The target is a RepB family protein from Lactococcus lactis.

Target sequence: MSKNVKTIKELADELGTNKTRISRIINKNSISTQKIKNKIVLEDNSVSLIRQYFKNETQQCLALQDKKLLEEYKAEINDLKALKMPSQDTKEEQANRVNRKRN

Starting binder sequence: SDDVELLSDKRINNYIEKLEDMIANTEEAIAIFEADEEDPEENAKLLKSNRKRLKRRKNFSSDLKAEILRQRSQ

Predicted complex (target, then binder):
């Protein structure tokens, strides 16, 4: 009985997250809980559901990061290469510079 | 021109630091999925995807650092 229950804090520590995020998962998905001595405790079935929702949310967050990190990587590497780019690739840009000497 | 180089270095260093934080987040997710024994088929798919993600994020960091060194050696 007792080895089949966890507190919200214990599960949050196992998942490397905070109690607020675990509580949000519980509330959003109507996951069953028990209350013992003013502490919310989770049975094995509830722990398994919370782990699965946490894994899914973690994957969604990582996937959103992937797109943004790729866009930012391209910007940073292009900026670095522009500092060393041969002038041949910027012929049109050089011509515009000469034309813009009028201020 | 020194001011422009200083701002560019700060922005690139901030991005690399952000990227290394995201590498650590990926490593932590992998550790969680490796320790979870309840859904081995799903966890294997998650591990494969996240190991590819980890390699890609490390390559971004390594490529940027190498390009910075290449430019400073000129």
């Amino acid at each position: 009985m007792s080895k089949n229950v966890k507190t919200i804090k214990e599960l949050a520590d196992e998942l490397g997250t905070n109690k607020t995020r675990i509580s949000r998962i519980i509330n959003k998905n109507s996951i069953s809980t028990q209350k013992i001595k003013n502490k919310i405790v989770l049975e094995d079935n509830s722990v398994s559901l919370i782990r699965q929702y946490f894994k899914n949310e973690t994957q969604q967050c990582l996937a959103l990061q992937d797109k943004k990190l790729l866009e930012e990587y391209k910007a940073e590497i292009n900026d670095l290469k522009a500092l060393k780019m041969p002038s041949q690739d910027t012929k049109e840009e050089q011509a515009n510079r000469v034309n813009r000497k009028r201020n | 021109s020194d001011d422009v180089e200083l701002l560019s270095d700060k922005r690139i260093n901030n991005y690399i630091e952000k990227l290394e934080d995201m590498i650590a987040n990926t490593e932590e997710a992998i550790a969680i999925f490796e320790a979870d024994e309840e859904d081995p088929e799903e966890n294997a798919k998650l591990l494969k995807s996240n190991r590819k993600r980890l390699k890609r994020r490390k390559n971004f960091s390594s490529d940027l650092k190498a390009e910075i060194l290449r430019q400073r050696s000129q």

All structures and binding effects described here were computed, not measured.

## Variant 1: R53H and R57G

The starting design served as the first reference. In its second helix, R53 and R57 both formed salt bridges with target D66, while also hydrogen-bonding to target Q59 and Q65, respectively. For predicted binding, R53H with R57G was severely detrimental, and both were dropped. The variant could not be placed reliably on the target. Histidine is short and mostly uncharged and glycine destabilizes helices, so lost charge pairing and a weaker helix may both have contributed.

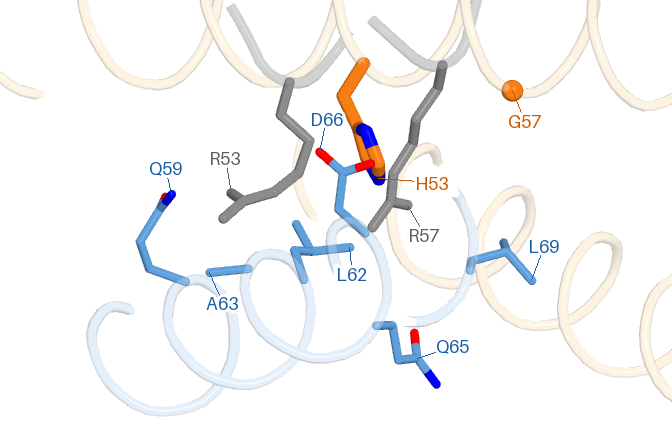
R53H and R57G near target Q59, L62, Q65, D66 and L69, with old side chains in gray, new ones in orange and target residues in blue. Throughout, dashed lines are the polar contacts of just the one model drawn; the text goes by what most predictions agree on, which may be fewer bonds.

## Variant 2: L46F and S49E

Earlier in that helix, L46 lay against target Q59, and S49 had no lasting contact. Once L46F and S49E were made, the binder was predicted to grip more tightly, and this became the reference. F46 still rested on Q59, and E49 added a hydrogen bond to it. A broader surface and a longer polar side chain could each suit that glutamine.

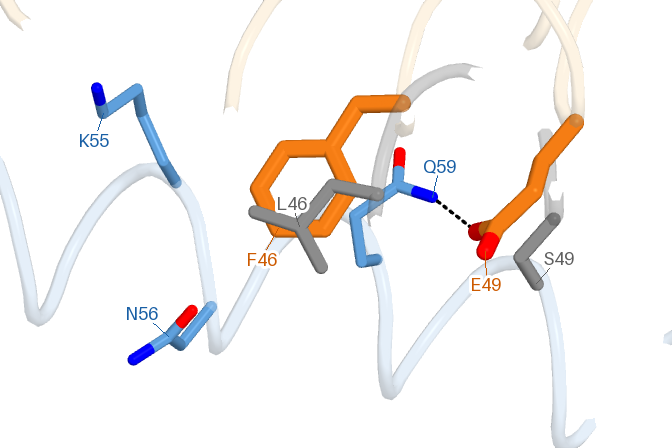
L46F and S49E beside target K55, N56 and Q59.

## Variant 3: L19N and E38T

L19, in the first helix, touched target L69, while E38, in the connecting loop, hydrogen-bonded to target S48. The binder was changed by L19N and E38T. What followed was enhanced predicted binding, and both were kept.

N19 still met L69 and T38 only grazed target R51, but the whole binder shifted. Near its N-terminus, D3 gained a salt bridge with target K81 and V4 reached target Y73, while R11 let go of target D79 and I12 of target L80. The new seating probably mattered more than either side chain's own contacts.

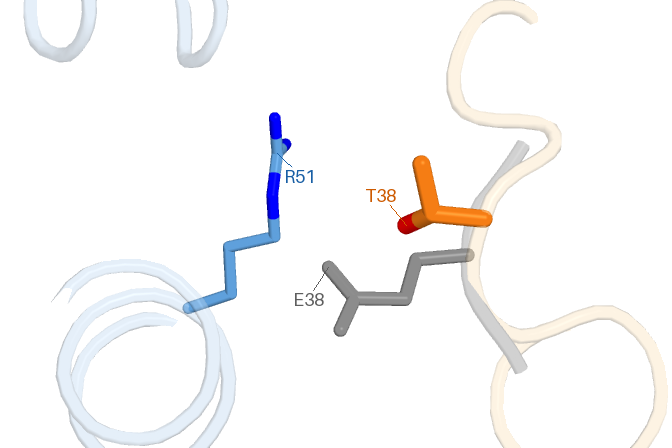
E38T near target R51, with the old binder laid onto the new pose.

## Variant 4: S1L and V4W

At the binder's N-terminus, S1 had no regular partner and V4 leaned on target Y73. With S1L and V4W, the modelled interaction was essentially undisturbed in strength, so the reference stood. L1 found no partner either, W4 made a backbone hydrogen bond with Y73, and binder L6 lost target I77. Extra hydrophobic bulk apparently had little to fill here.

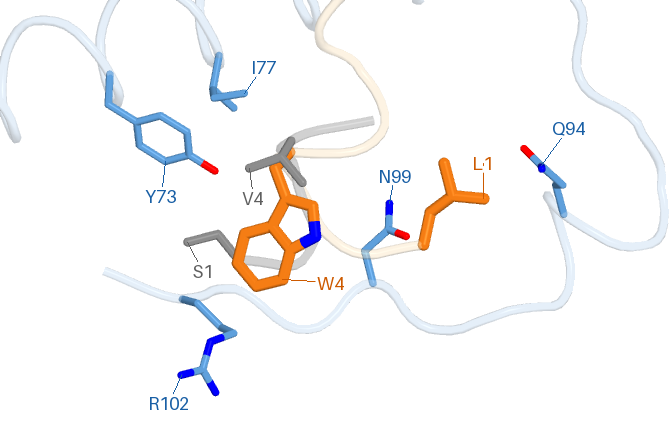
V4W and S1L with target Y73, I77, Q94, N99 and R102.

## Variant 5: R11Q and F46E

R11, in the first helix, formed salt bridges with target E72 and E76, and F46 covered target Q59. In terms of predicted binding, R11Q with F46E was neither a gain nor a loss, and was not retained. Q11 hydrogen-bonded to E76, while E46 both lay against Q59 and hydrogen-bonded to it, as binder E49 lost its own bond there. Long polar side chains seemed workable at both sites, although opposing effects could have cancelled.

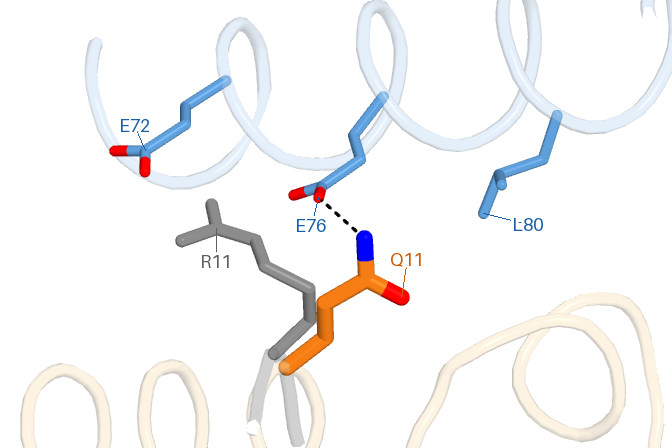
R11Q beside target E72, E76 and L80.

## Variant 6: Y15W and K18F

Y15, in the first helix, spread across target L69, E72, Y73 and E76, and nearby K18 touched L69 and paired with E72. Carrying Y15W and K18F, the binder was expected to bind much like the reference, which stayed. W15 covered the same four residues and kept a hydrogen bond to E76, whereas F18 only brushed L69. Another large aromatic evidently fitted at 15, and the K18 salt bridge looked dispensable in this setting.

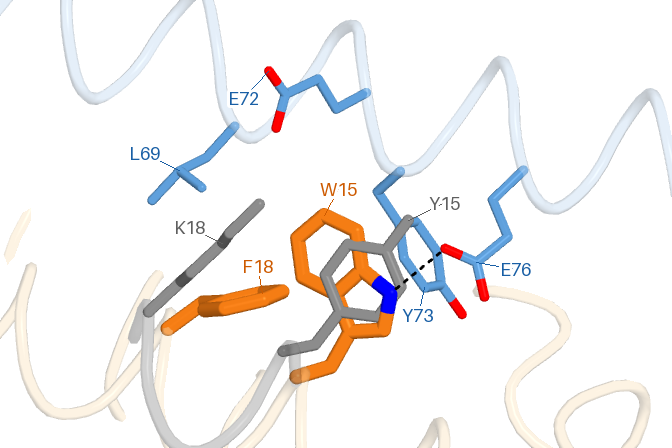
Y15W and K18F against target L69, E72, Y73 and E76.

## Variant 7: L7Y and D21Y

L7, in the N-terminal loop, nestled against target Y73, E76 and I77, while D21, in the first helix, scarcely reached target Q65. As far as predicted binding went, L7Y with D21Y was strongly detrimental, and both were discarded. Y7 actually added contact with target L80 and a hydrogen bond to the Y73 backbone, and Y21 remained marginal. Binder R11 lost its salt bridge to target E72, but the contacts hardly explain so large a drop.

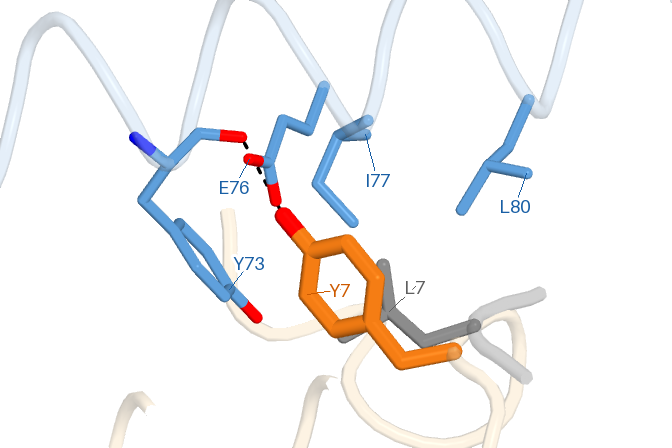
L7Y among target Y73, E76, I77 and L80.

## Variant 8: E42M and N50D

In the second helix, E42 hydrogen-bonded to target Q52, and N50 barely met target L62. Once E42M and N50D were made, the modelled grip tightened, giving a new reference. M42 lay along target Q52 and K55, D50 hydrogen-bonded to target Q59, and binder F33 also settled against Q59. Methionine can cover the aliphatic stems of polar residues, and aspartate readily accepts an amide hydrogen bond, so either might have helped.

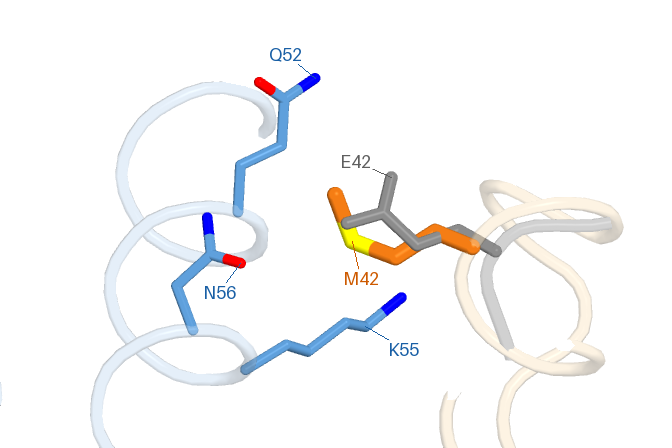
E42M beside target Q52, K55 and N56.

## Variant 9: M42Y and R53K

M42 rested on target Q52 and K55, while R53 lay over target L62 and formed a salt bridge with D66. These were changed by M42Y and R53K. What followed was a large predicted impairment, and neither was kept. Y42 gave up Q52 but hydrogen-bonded to target N56. K53 still touched D66 without the salt bridge, and binder R56 lost its bridge there too. Positive charge alone may not replace arginine's reach and geometry, though the tyrosine could share the blame.

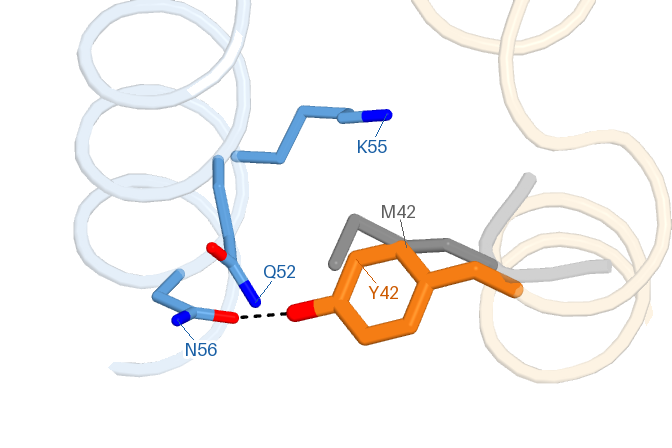
M42Y beside target Q52, K55 and N56.

## Variant 10: Y15V and E49Y

Y15 spanned four target residues and hydrogen-bonded to E76 and the E72 backbone, while E49 hydrogen-bonded to target Q59. With Y15V and E49Y, the predicted interaction was badly undermined, and the reference held. V15 reached only target Y73, Y49 hardly touched Q59, and binder L7, R11 and K18 all lost contacts. Since tryptophan had been tolerated at 15, the loss of a broad ring is a plausible cause.

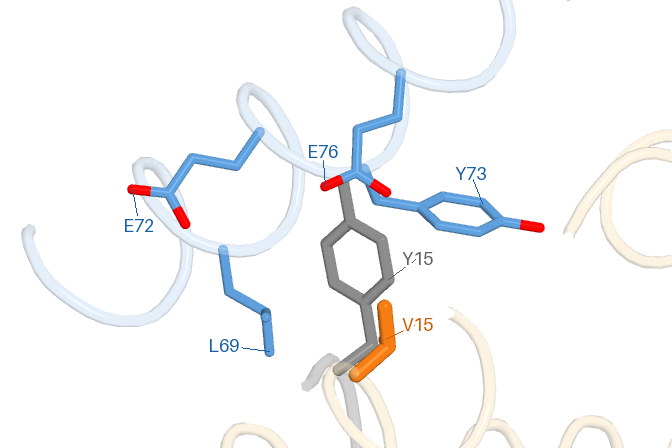
Y15V facing target L69, E72, Y73 and E76.

## Variant 11: N14R and M22Y

In the first helix, N14 skimmed target E72, and M22 sat against target Q65 and D66. In terms of computed binding, N14R with M22Y was no real advance or setback, and was set aside. R14 found no consistent partner despite the nearby glutamate. Y22 extended to target L62, but binder R53 lost that contact, suggesting an exchange with no net benefit.

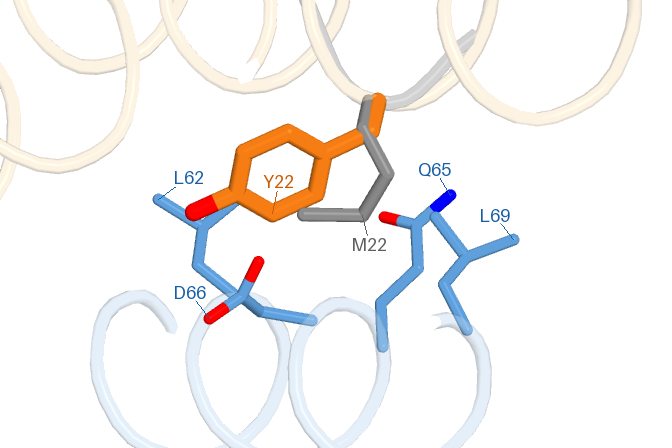
M22Y near target L62, Q65, D66 and L69.

## Variant 12: N19L and T38E

By now N19 only grazed target L69, and T38 only grazed target R51 and K55. Carrying N19L and T38E, which restored the starting residues, the binder was predicted to bind worse, so the reference remained.

Locally the fit looked closer, with L19 against L69 and E38 against R51. However, the binder shifted again, regaining its contacts with target D79 and L80 while D3 and V4 lost theirs. This mirrored variant 3 and supported the idea that the pair influenced the overall pose.

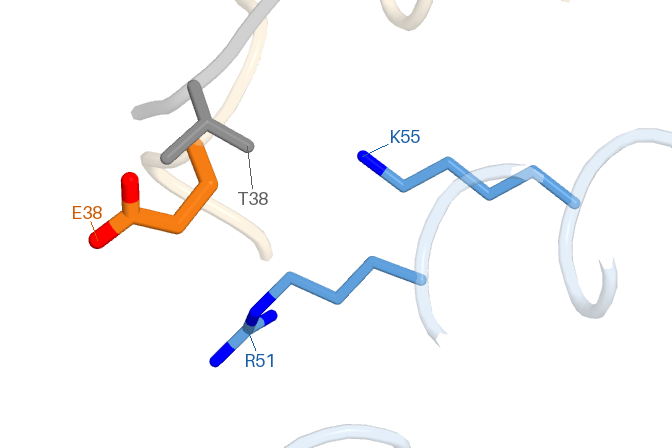
T38E beside target R51 and K55.

## Variant 13: F46S and R53A

F46 covered target K55 and Q59, and R53 engaged target L62 and D66. For predicted binding, F46S with R53A was highly detrimental, and both were rejected. S46 barely reached Q59, A53 had no stable contact, and binder E49 lost its hydrogen bond to Q59. Shortening two side chains on the same helical face probably left too little surface against the target.

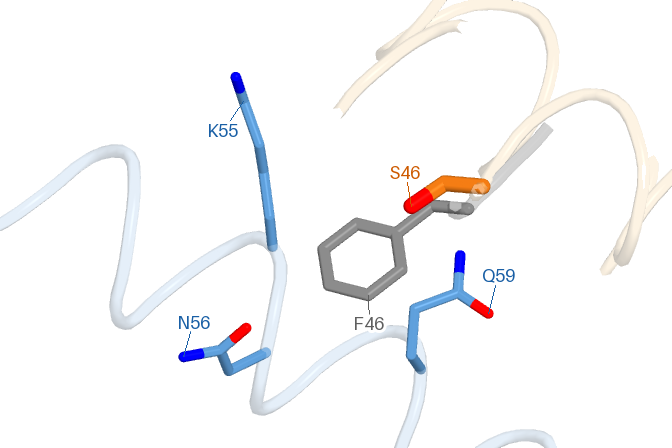
F46S facing target K55, N56 and Q59.

## Variant 14: M22V and I32F

M22 contacted target Q65 and D66, while I32, late in the first helix, met target L15 and F54. Once M22V and I32F were made, the binder was expected to hold on more tightly, and it became the reference. V22 kept both partners, and F32 added target K55 to its own. In the binder's loop, D36 and T38 gained a salt bridge and a hydrogen bond, respectively, with target R51. The ring may have filled the hydrophobic patch better, or the compact valine may have allowed closer seating.

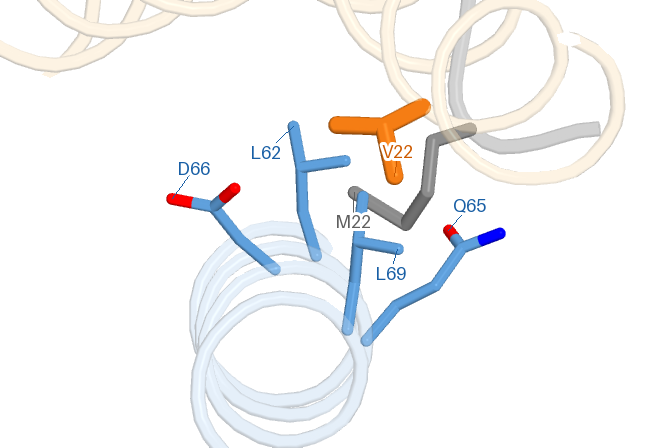
M22V near target L62, Q65, D66 and L69.

## Variant 15: R11Y and N43E

R11 bridged target E72 and E76, and N43, in the second helix, hydrogen-bonded to target K55. The binder was changed by R11Y and N43E. Predicted binding was severely impaired, and both were dropped. No dependable pose emerged. Because glutamine had been tolerated at 11, lost charge alone seems an insufficient reason. The rigid ring may have fitted poorly, or E43 may have crowded an already acidic part of the binder.

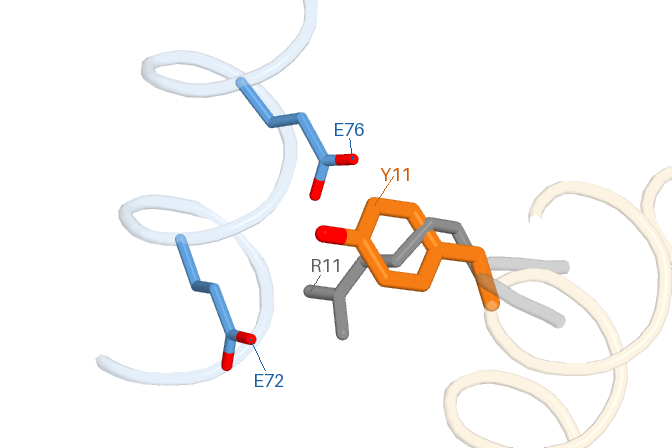
R11Y near target E72 and E76, with the variant laid onto the earlier design's pose.

## Variant 16: D3R and N19F

D3 touched target I77 and paired with target K81, while N19 lay against target L69. With D3R and N19F, the modelled interaction was undermined, and the reference was unchanged. F19 still met L69, but R3 had no partner, the pose shifted, and binder V4 and L6 lost contacts. Repulsion from K81 could have dislodged the N-terminus. Alternatively, a hydrophobic residue at 19 may favor a different pose, since binder R11 returned to target D79, as it had with leucine there.

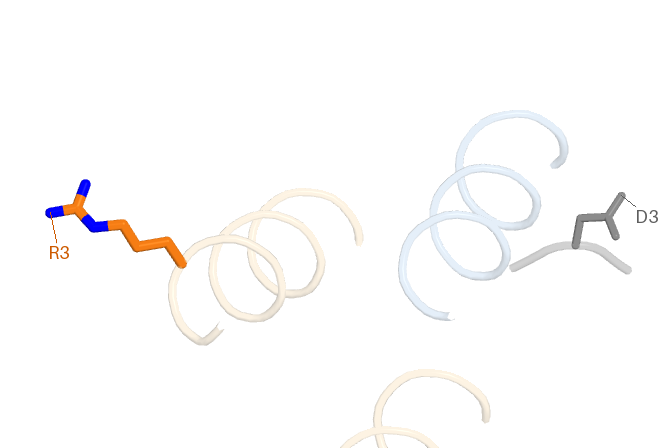
D3R, with the old binder laid onto the new pose and no target residue close enough to be drawn.

## Variant 17: L7I and D36G

L7 fitted against target Y73, E76 and I77, and D36, in the connecting loop, formed salt bridges with target R51 and K55. In terms of predicted binding, L7I with D36G was a long step backward, and was not carried on. The complex could not be modelled with confidence. Glycine removed the carboxylate and may have loosened the loop, while isoleucine's different branching may have disturbed the N-terminal fit.

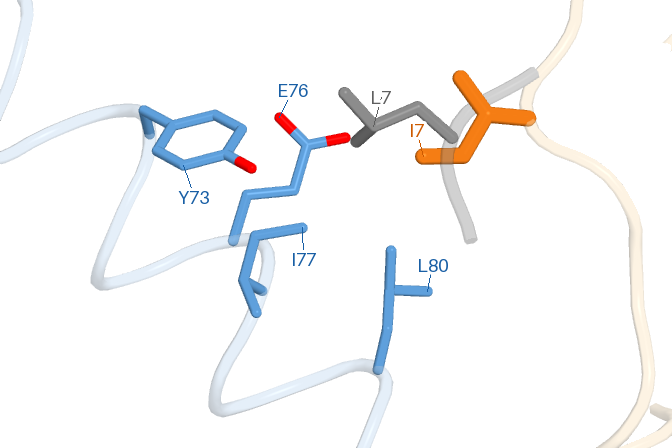
L7I near target Y73, E76, I77 and L80, with the variant laid onto the earlier design's pose.

## Variant 18: F33T and F46V

F33, from the first helix, and F46, from the second, both lay on target K55 and Q59, with F46 also reaching N56. Carrying F33T and F46V, the binder was predicted to bind worse than the reference, and neither was kept. T33 made no lasting contact, V46 retained only Q59, and the binder's loop lost its bonds to target R51. The two rings probably both covered the target and helped position that loop.

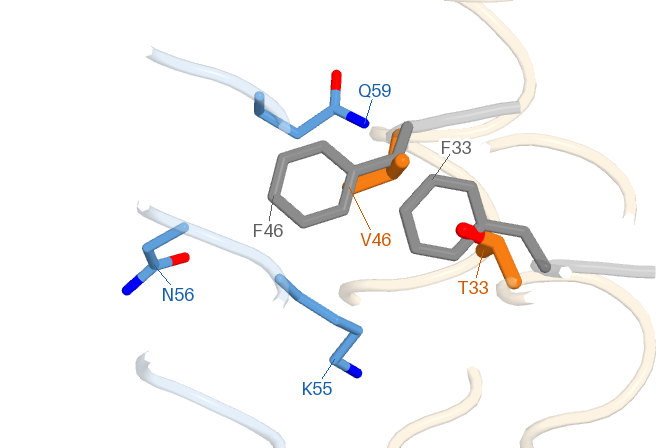
F46V and F33T facing target K55, N56 and Q59.

## The final design

The best design was variant 14, predicted to bind far better than the start. It carried L19N, M22V, I32F, E38T, E42M, L46F, S49E and N50D.

Final binder sequence: SDDVELLSDKRINNYIEKNEDVIANTEEAIAFFEADETDPEMNAKFLKEDRKRLKRRKNFSSDLKAEILRQRSQ

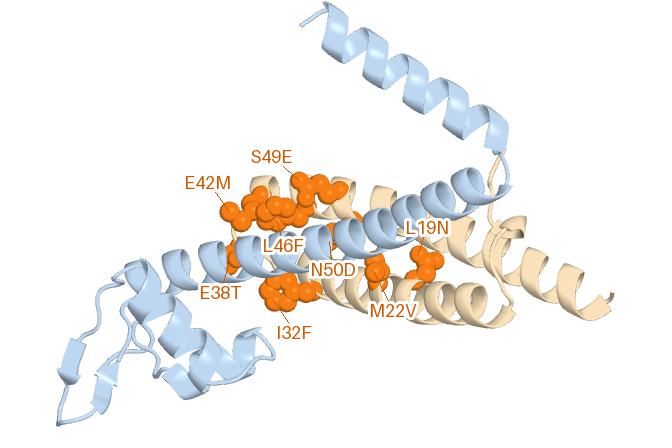
The final complex, with the target in pale blue, the binder in pale orange and side chains that differ from the start as orange spheres.

## What the predictions favor

Mutations always came in pairs, so individual preferences remain inferences. Around target R51 to Q59, the predictions favor broad hydrophobic side chains edged by polar ones. Binder F32 covers target L15 and F54, while F33, M42 and F46 lie along the stretch from Q52 to Q59. Binder D36 and T38 engage R51 and K55, and E49 and D50 hydrogen-bond to Q59. Position 46 seems to need reach, since glutamate was tolerated but variants with serine or valine fared worse.

In the middle, target D66 appears to want arginines at binder 53 and 57, with valine sufficient at 22. Further along, the predictions favor a large aromatic at binder 15 over target L69 to E76, a flexible polar residue at 11, leucine at 7, and aspartate at 3 opposite target K81. Binder N19 and T38 together favor the pose that engages this N-terminal segment.

The changes to avoid are replacing binder R53 or L7, shrinking 15, 33 or 46, putting glycine at 36 or 57, and placing a bulky hydrophobe at 19, all of which accompanied predicted losses. Added bulk at 1, 4 or 14 brought no evident benefit, and a closer local contact did not reliably improve predicted binding when contacts elsewhere gave way.